Mutations in a minibinder designed against a Jiangella MarR-family regulator

The target was a MarR-family DNA-binding transcriptional regulator from Jiangella, possibly a single domain of the full protein. Its site was an arginine-rich surface of helices, strands and loops with an exposed phenylalanine. All complexes were computer models, so the structures and binding outcomes below are predicted rather than measured.

Target sequence: MAVTRTAGQDLAGLVLPLAKALAALESSVARRHGMTSWQCAVLRAAAEPPGRTQREIVGAIGYDRNRIVADLDDLERRALLFRRVDDLDRRSNRVEVTAAGRRLARAATRDLRAGTEDLLVAVEPGGERETMLRALTALRDRCADDAWSRAWLRP

Starting binder sequence: MKLERVFRYEVTIGDTPLEFEIIGEEGEVDEEPDEEEADEDELDEETVALEAEGVRIMLAVRDAARAQGIKAEIKRVDPRGVRVVRR

Computed backbone of the complex, before any changes:
Amino acid sequence: MAVTRTAGQDLAGLVLPLAKALAALESSVARRHGMTSWQCAVLRAAAEPPGRTQREIVGAIGYDRNRIVADLDDLERRALLFRRVDDLDRRSNRVEVTAAGRRLARAATRDLRAGTEDLLVAVEPGGERETMLRALTALRDRCADDAWSRAWLRP
Amino acid sequence: MKLERVFRYEVTIGDTPLEFEIIGEEGEVDEEPDEEEADEDELDEETVALEAEGVRIMLAVRDAARAQGIKAEIKRVDPRGVRVVRR
């Protein structure tokens, strides 16, 4: 079945441009700090909480297990982090973040927060903003529910 | 009294552990600080640069050992340390 999209009032027409703008914000912030978007995401996930394995970072940010290796190599070469074999599981690497890496991760997080807060100015603070965020959370959770995916997203 | 930031690492070459301390000087304080947790944003640039240089040296040692077929790893022993040097 073909669905013709129109700009404006439908859910996709509102959400997709916003998602694109937020992705552009993440890319812009990462670039300001000399990183790709994924390098920035990896570094931030490695810094907080500290001590995550490579596998845990992949899971936390939804990245590709094979693609993260090149980003970790680059970040390690820059002395922002380093890897070591996990004492309890020798097939797993733990990621340790240096002081320089933590400083950079925190700076990027502050810039992302500032850009997001500036965007949110369009929504009245307090109850309206909270209601909007609660609704978006409910939608995100619904999309993750297998029942909806099975009903509408065919294999 | 002076406040020192001490970064402690263990570099294991084969079965032999080597301990490295990287010591940054943060300035004078009137009283001993509380817990040894510190915000990295509060570290001066020289201290951060010293740790990064130390990490690069330790990585070079690790990689040289691995190139010779010797197991080598780096572990941060004390994630953040604060030591008061009395003078």

The 87-residue binder initially met the site with an acidic loop, its first helix and its strands. Each variant was built on the incumbent, the best design so far, and compared with it. Mutations always refer to the binder.

1. With E45R/L59M/R80Q, predicted affinity fell sharply. In the binder's helix, Glu45 had grazed target Arg103 and Leu59 had rested against target Glu76, while loop residue 80 had no stable partner. The variant could not be placed reliably. Arginine at 45 may have repelled Arg103, but no mutation was tested alone.

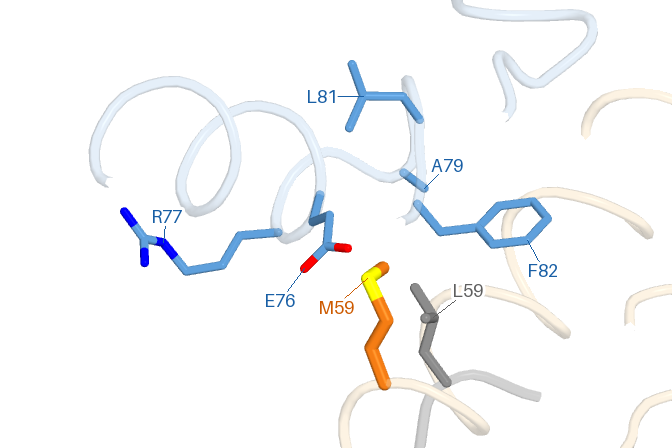
L59M near target Glu76, Ala79 and Phe82, with the old side chain gray, the new one orange and target residues blue, as in all close-ups. Each close-up shows one of several predicted models, with close polar atoms joined by dashes; only those that persist from model to model count as bonds in the text.

2. D39E/E51S left predicted affinity about the same. The binder's loop residue 39 lost its salt bridge to target Arg106. In the helix, Ser51 kept neither the glutamate's packing on target Thr98 and Ala99 nor its hydrogen bond to the Ala99 backbone. The binder adopted a different pose, which may have masked these losses.

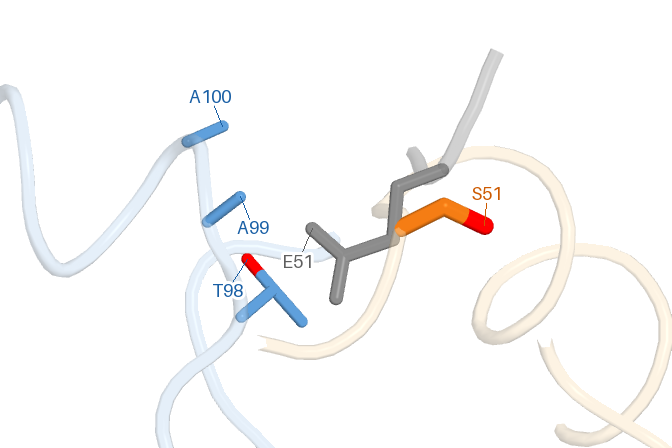
E51S beside target Thr98, Ala99 and Ala100.

3. E73I came out behind in the prediction. On the binder's third strand, Glu73 had lain against target Arg84 and Val85 and hydrogen-bonded to the Val85 backbone. Isoleucine, which has no polar side-chain atoms, only brushed them, suggesting that this arginine-flanked edge favored an acid.

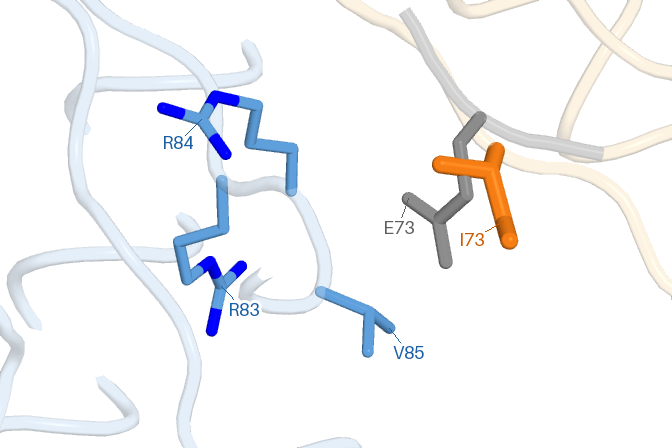
E73I beside target Arg83, Arg84 and Val85.

4. For E40D/E73D, predicted affinity was essentially unchanged. The binder's Asp40 preserved the loop's salt bridges to target Arg102 and Arg106 and its backbone hydrogen bond to Arg103. Binder Asp73 touched only target Val85, without the hydrogen bond. Shortening both acids while keeping their charge appeared tolerable.

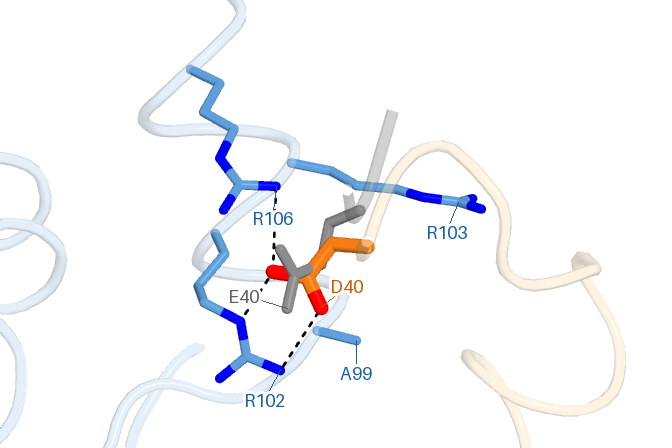
E40D among target Ala99, Arg102, Arg103 and Arg106.

5. Predicted affinity was lower for L43E/E45M/I74V. Binder Glu43 added a salt bridge to target Arg102, Met45 settled against target Arg103, and Val74 stayed on target Phe82. However, binder Tyr9 left Phe82 and Asp39 lost its bridge to target Arg106. The new contacts may have come at the expense of existing ones.

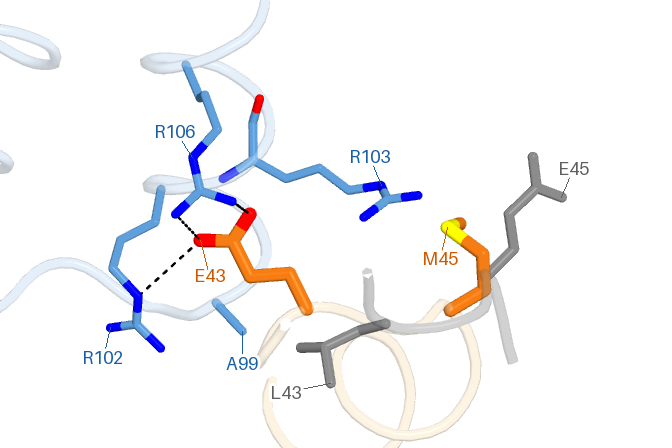
L43E/E45M near target Ala99, Arg102, Arg103 and Arg106.

6. E45Q/I74D came out far behind in the prediction, with no dependable pose. It removed a binder charge near target Arg103 and put one on the strand position facing target Phe82. A carboxylate against an aromatic face was a plausible cause, although the two mutations were not separated.

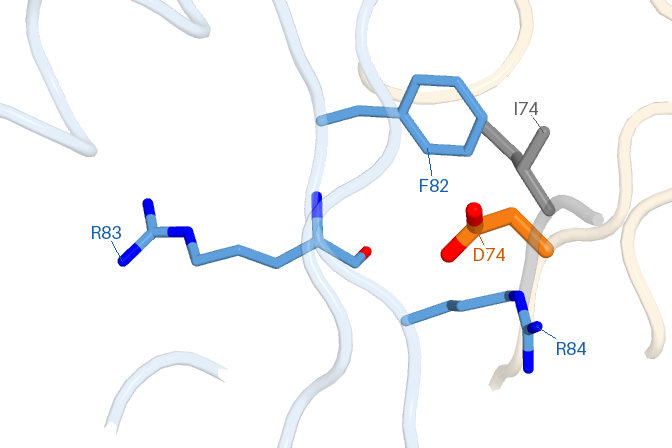
I74D beside target Phe82, Arg83 and Arg84.

7. Predicted affinity fell steeply with E51R/A52I/K75L. Binder Arg51 lost hold of target Thr98 and Ala99, while Ile52 reached target Ala100. On the strand, Leu75 touched target Val85 but could not form lysine's salt bridge to target Asp87. The pose shifted, and the binder's loop lost both backbone hydrogen bonds to target Arg103. Together, the changes probably spoiled the charge match.

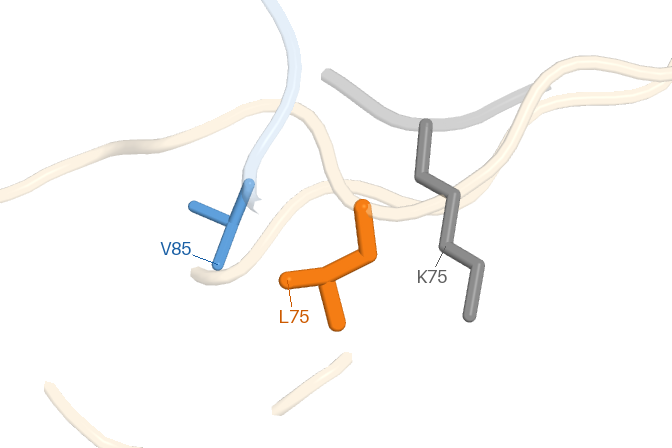
K75L near target Val85, with the old binder overlaid on the new pose.

8. V48A/E73F lowered predicted affinity. In the binder's helix, Val48 had packed against target Ala100, which the smaller alanine hardly reached. Binder Phe73 touched target Val85 but gave up the hydrogen bond and the contact with Arg84. As with isoleucine, a nonpolar residue seemed ill suited to position 73, though V48A may have contributed.

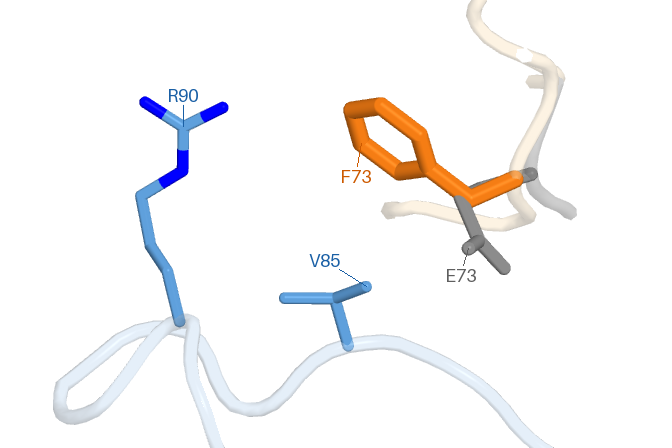
E73F near target Val85 and Arg90, with the old binder overlaid on the new pose.

9. With L59V/E73D, predicted affinity rose, and the variant became the incumbent. Binder Val59 still met target Glu76, and this time Asp73 retained all of the glutamate's contacts. Binder Val55 gained target Phe82, and Val48 gained target Arg103. The shorter residue at 59 may have let the helix seat more closely, but its effect was not isolated.

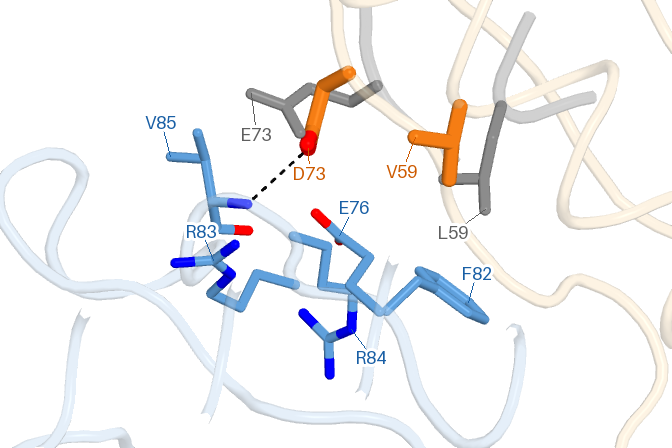
L59V/E73D with target Glu76, Phe82, Arg84 and Val85.

10. E4K/K75R made no appreciable difference to predicted affinity. Position 4, on the binder's first strand, had no lasting target contact with either charge. Binder Arg75 reproduced lysine's salt bridge to target Asp87, suggesting that either base could serve.

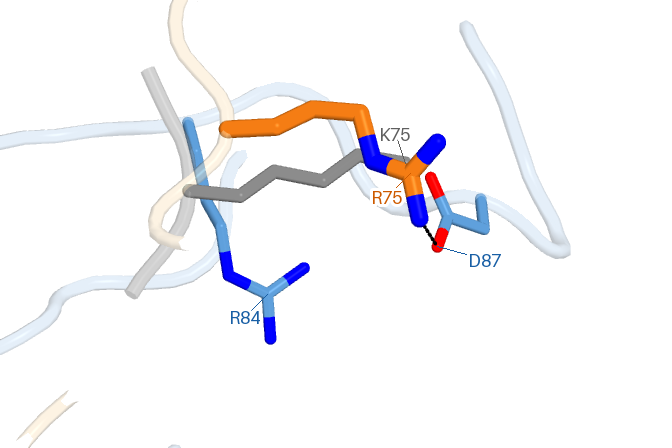
K75R near target Arg84 and Asp87.

11. L43H/V48A/I74F came out level in the prediction. Binder His43 kept the backbone hydrogen bond to target Arg103, which needs no particular side chain, and added contact with Ala99. Binder Ala48 gave up most of valine's packing, while Phe74 remained against target Phe82. Gains and losses may have balanced.

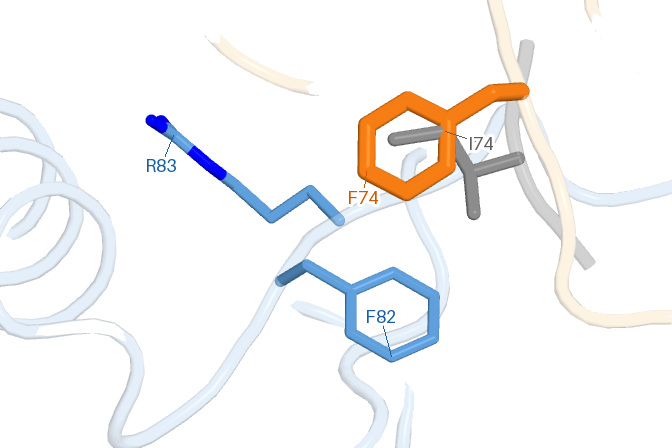
I74F beside target Phe82 and Arg83.

12. Predicted affinity was higher for E40D/R56K/K75R, which was carried forward. Binder Asp40 kept its salt bridge to target Arg102 and regained Ala99 packing and the backbone hydrogen bond to Arg103, both absent in the incumbent. In the helix, Lys56 still touched target Ala79. Binder Arg75 held target Asp87 despite approaching the like-charged Arg84. A better-seated loop may have helped, but E40D and K75R had each appeared in neutral variants, so credit remained unassigned.

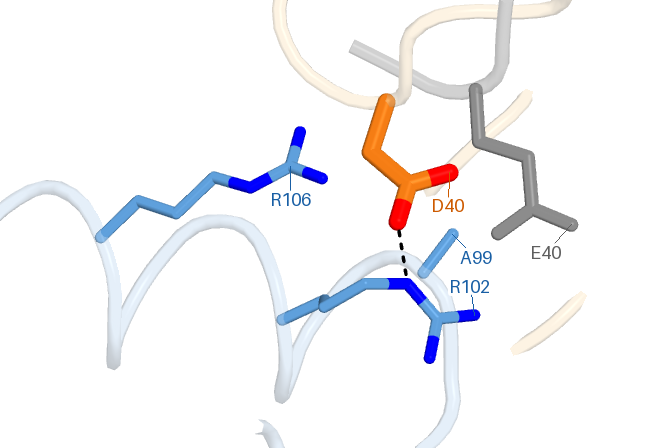
E40D near target Ala99, Arg102 and Arg106.

13. V82A came out ahead in the prediction and became the incumbent. Neither side chain, on the binder's fourth strand, made steady contact with the target. Nearby, binder Arg75 gained a hydrogen bond to the target Val85 backbone, and the backbone of binder Pro79 gained one to target Arg102. The benefit was presumably indirect, perhaps through a small adjustment of the binder's sheet.

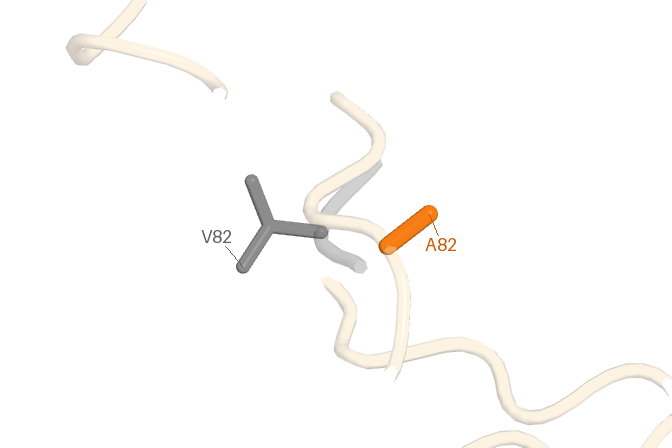
V82A, with no target residue near enough to be drawn.

14. Predicted affinity fell with R76K. On the binder's third strand, Arg76 had packed on target Phe82, formed a salt bridge with Glu96 and hydrogen-bonded to the Val97 backbone. Lysine kept none of these, and binder Asp73 also lost its hydrogen bond. Charge alone seemed insufficient, probably because arginine's flat guanidinium group can pack and donate several hydrogen bonds at once.

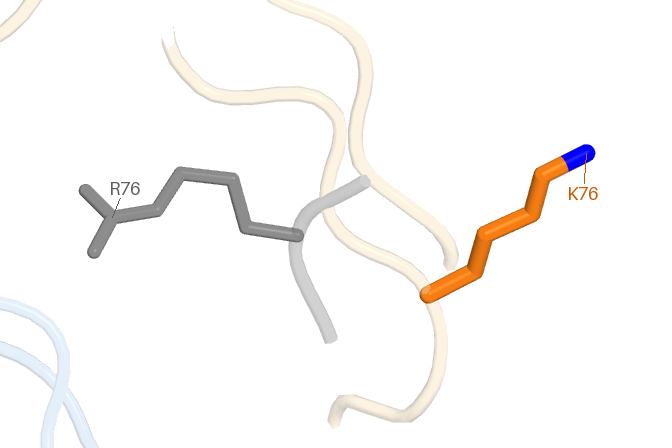
R76K, with the old binder overlaid on the new pose and no target residue near enough to be drawn.

15. G24H/A52Q/V59L came out behind in the prediction. His24, on the binder's second strand, made no steady contact. Binder Gln52 added a hydrogen bond to the target Arg78 backbone, and Leu59 extended to target Ala79. However, binder Val55 left target Phe82 and Asp40 lost its hydrogen bond to target Arg103. Extra bulk on the helix may have disturbed its seating.

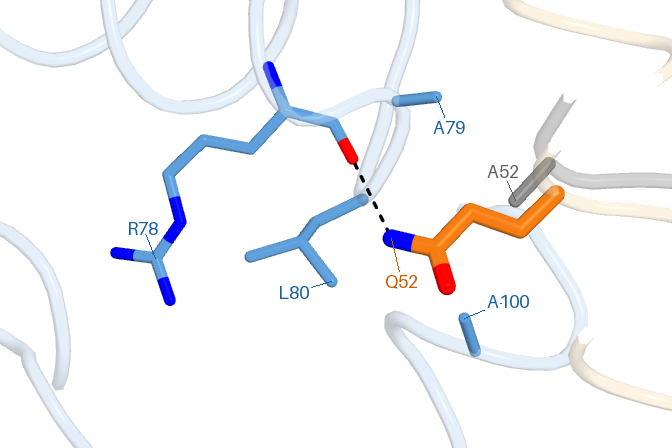
A52Q among target Arg78, Ala79 and Ala100.

16. For K56R/V59M/R80K, predicted affinity was lower. Binder Arg56 hydrogen-bonded to the target Arg78 backbone, Met59 stayed against target Glu76, and Lys80 no longer lay near the like-charged target Arg106. Against this, binder Val55 lost target Ala79, and Arg62 lost its hydrogen bond to the target Arg83 backbone. The helix may again have been displaced.

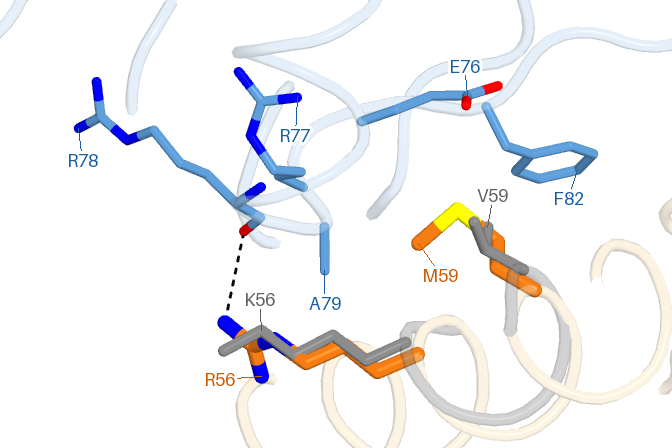
K56R/V59M near target Glu76, Arg78, Ala79 and Phe82.

17. V59M alone reduced predicted affinity. Methionine reached target Ala79 as well as Glu76, but binder Val55 lost both Ala79 and Phe82, and Arg62 again lost its hydrogen bond. A long side chain at 59 apparently displaced its neighbors' contacts, consistent with variants 9, 15 and 16.

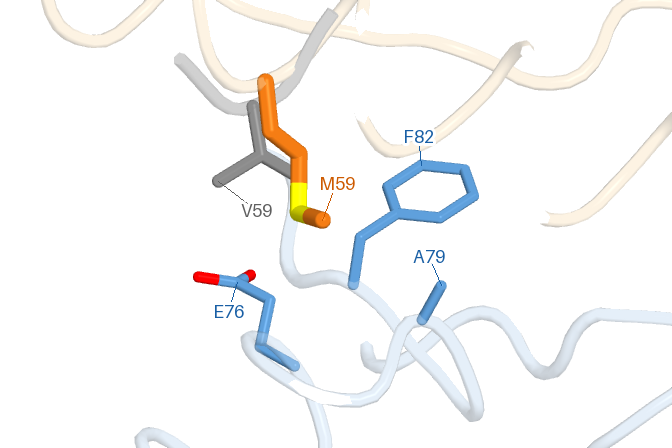
V59M beside target Glu76, Ala79 and Phe82.

The best design overall was variant 13, carrying E40D/R56K/L59V/E73D/K75R/V82A. Its interface was modeled with confidence, and its predicted affinity was far higher than that of the starting binder.

Final binder sequence: MKLERVFRYEVTIGDTPLEFEIIGEEGEVDEEPDEEEADDDELDEETVALEAEGVKIMVAVRDAARAQGIKADIRRVDPRGARVVRR

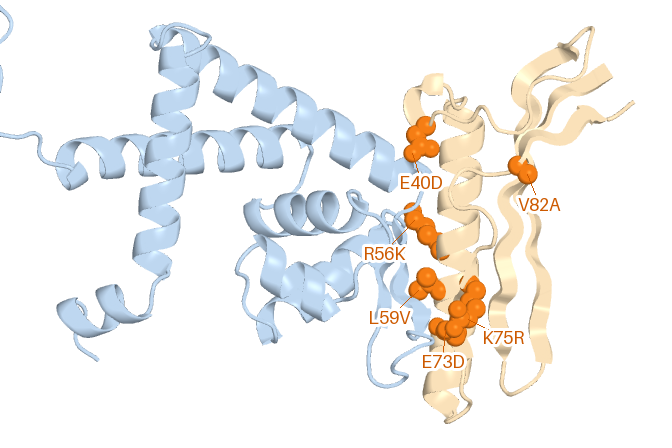
The final complex, with the target pale blue, the binder pale orange and side chains that differ from the start shown as orange spheres.

Overall, the predictions favored an acidic binder loop at 39–41 facing target Arg102, Arg106 and Arg110, with backbone hydrogen bonds to Arg103. Target Phe82 was best covered by binder Tyr9, Val55, a hydrophobic residue at 74 (isoleucine or phenylalanine) and Arg76, which also engaged target Glu96 and Val97. On the binder's third strand, the models preferred an acid at 73 beside target Val85 and a base at 75 for target Asp87. Its helix fared best with compact valine at 59, while Glu51 held target Ala99 and Arg62 paired with target Glu76. Away from the interface, alanine was preferred to valine at binder position 82.

The predictions disfavored lysine at binder position 76, nonpolar residues at 73 and longer side chains at 59. Less certainly, since these came only in combinations, they disfavored an acid at 74, arginine at 45 or 51, and leucine at 75.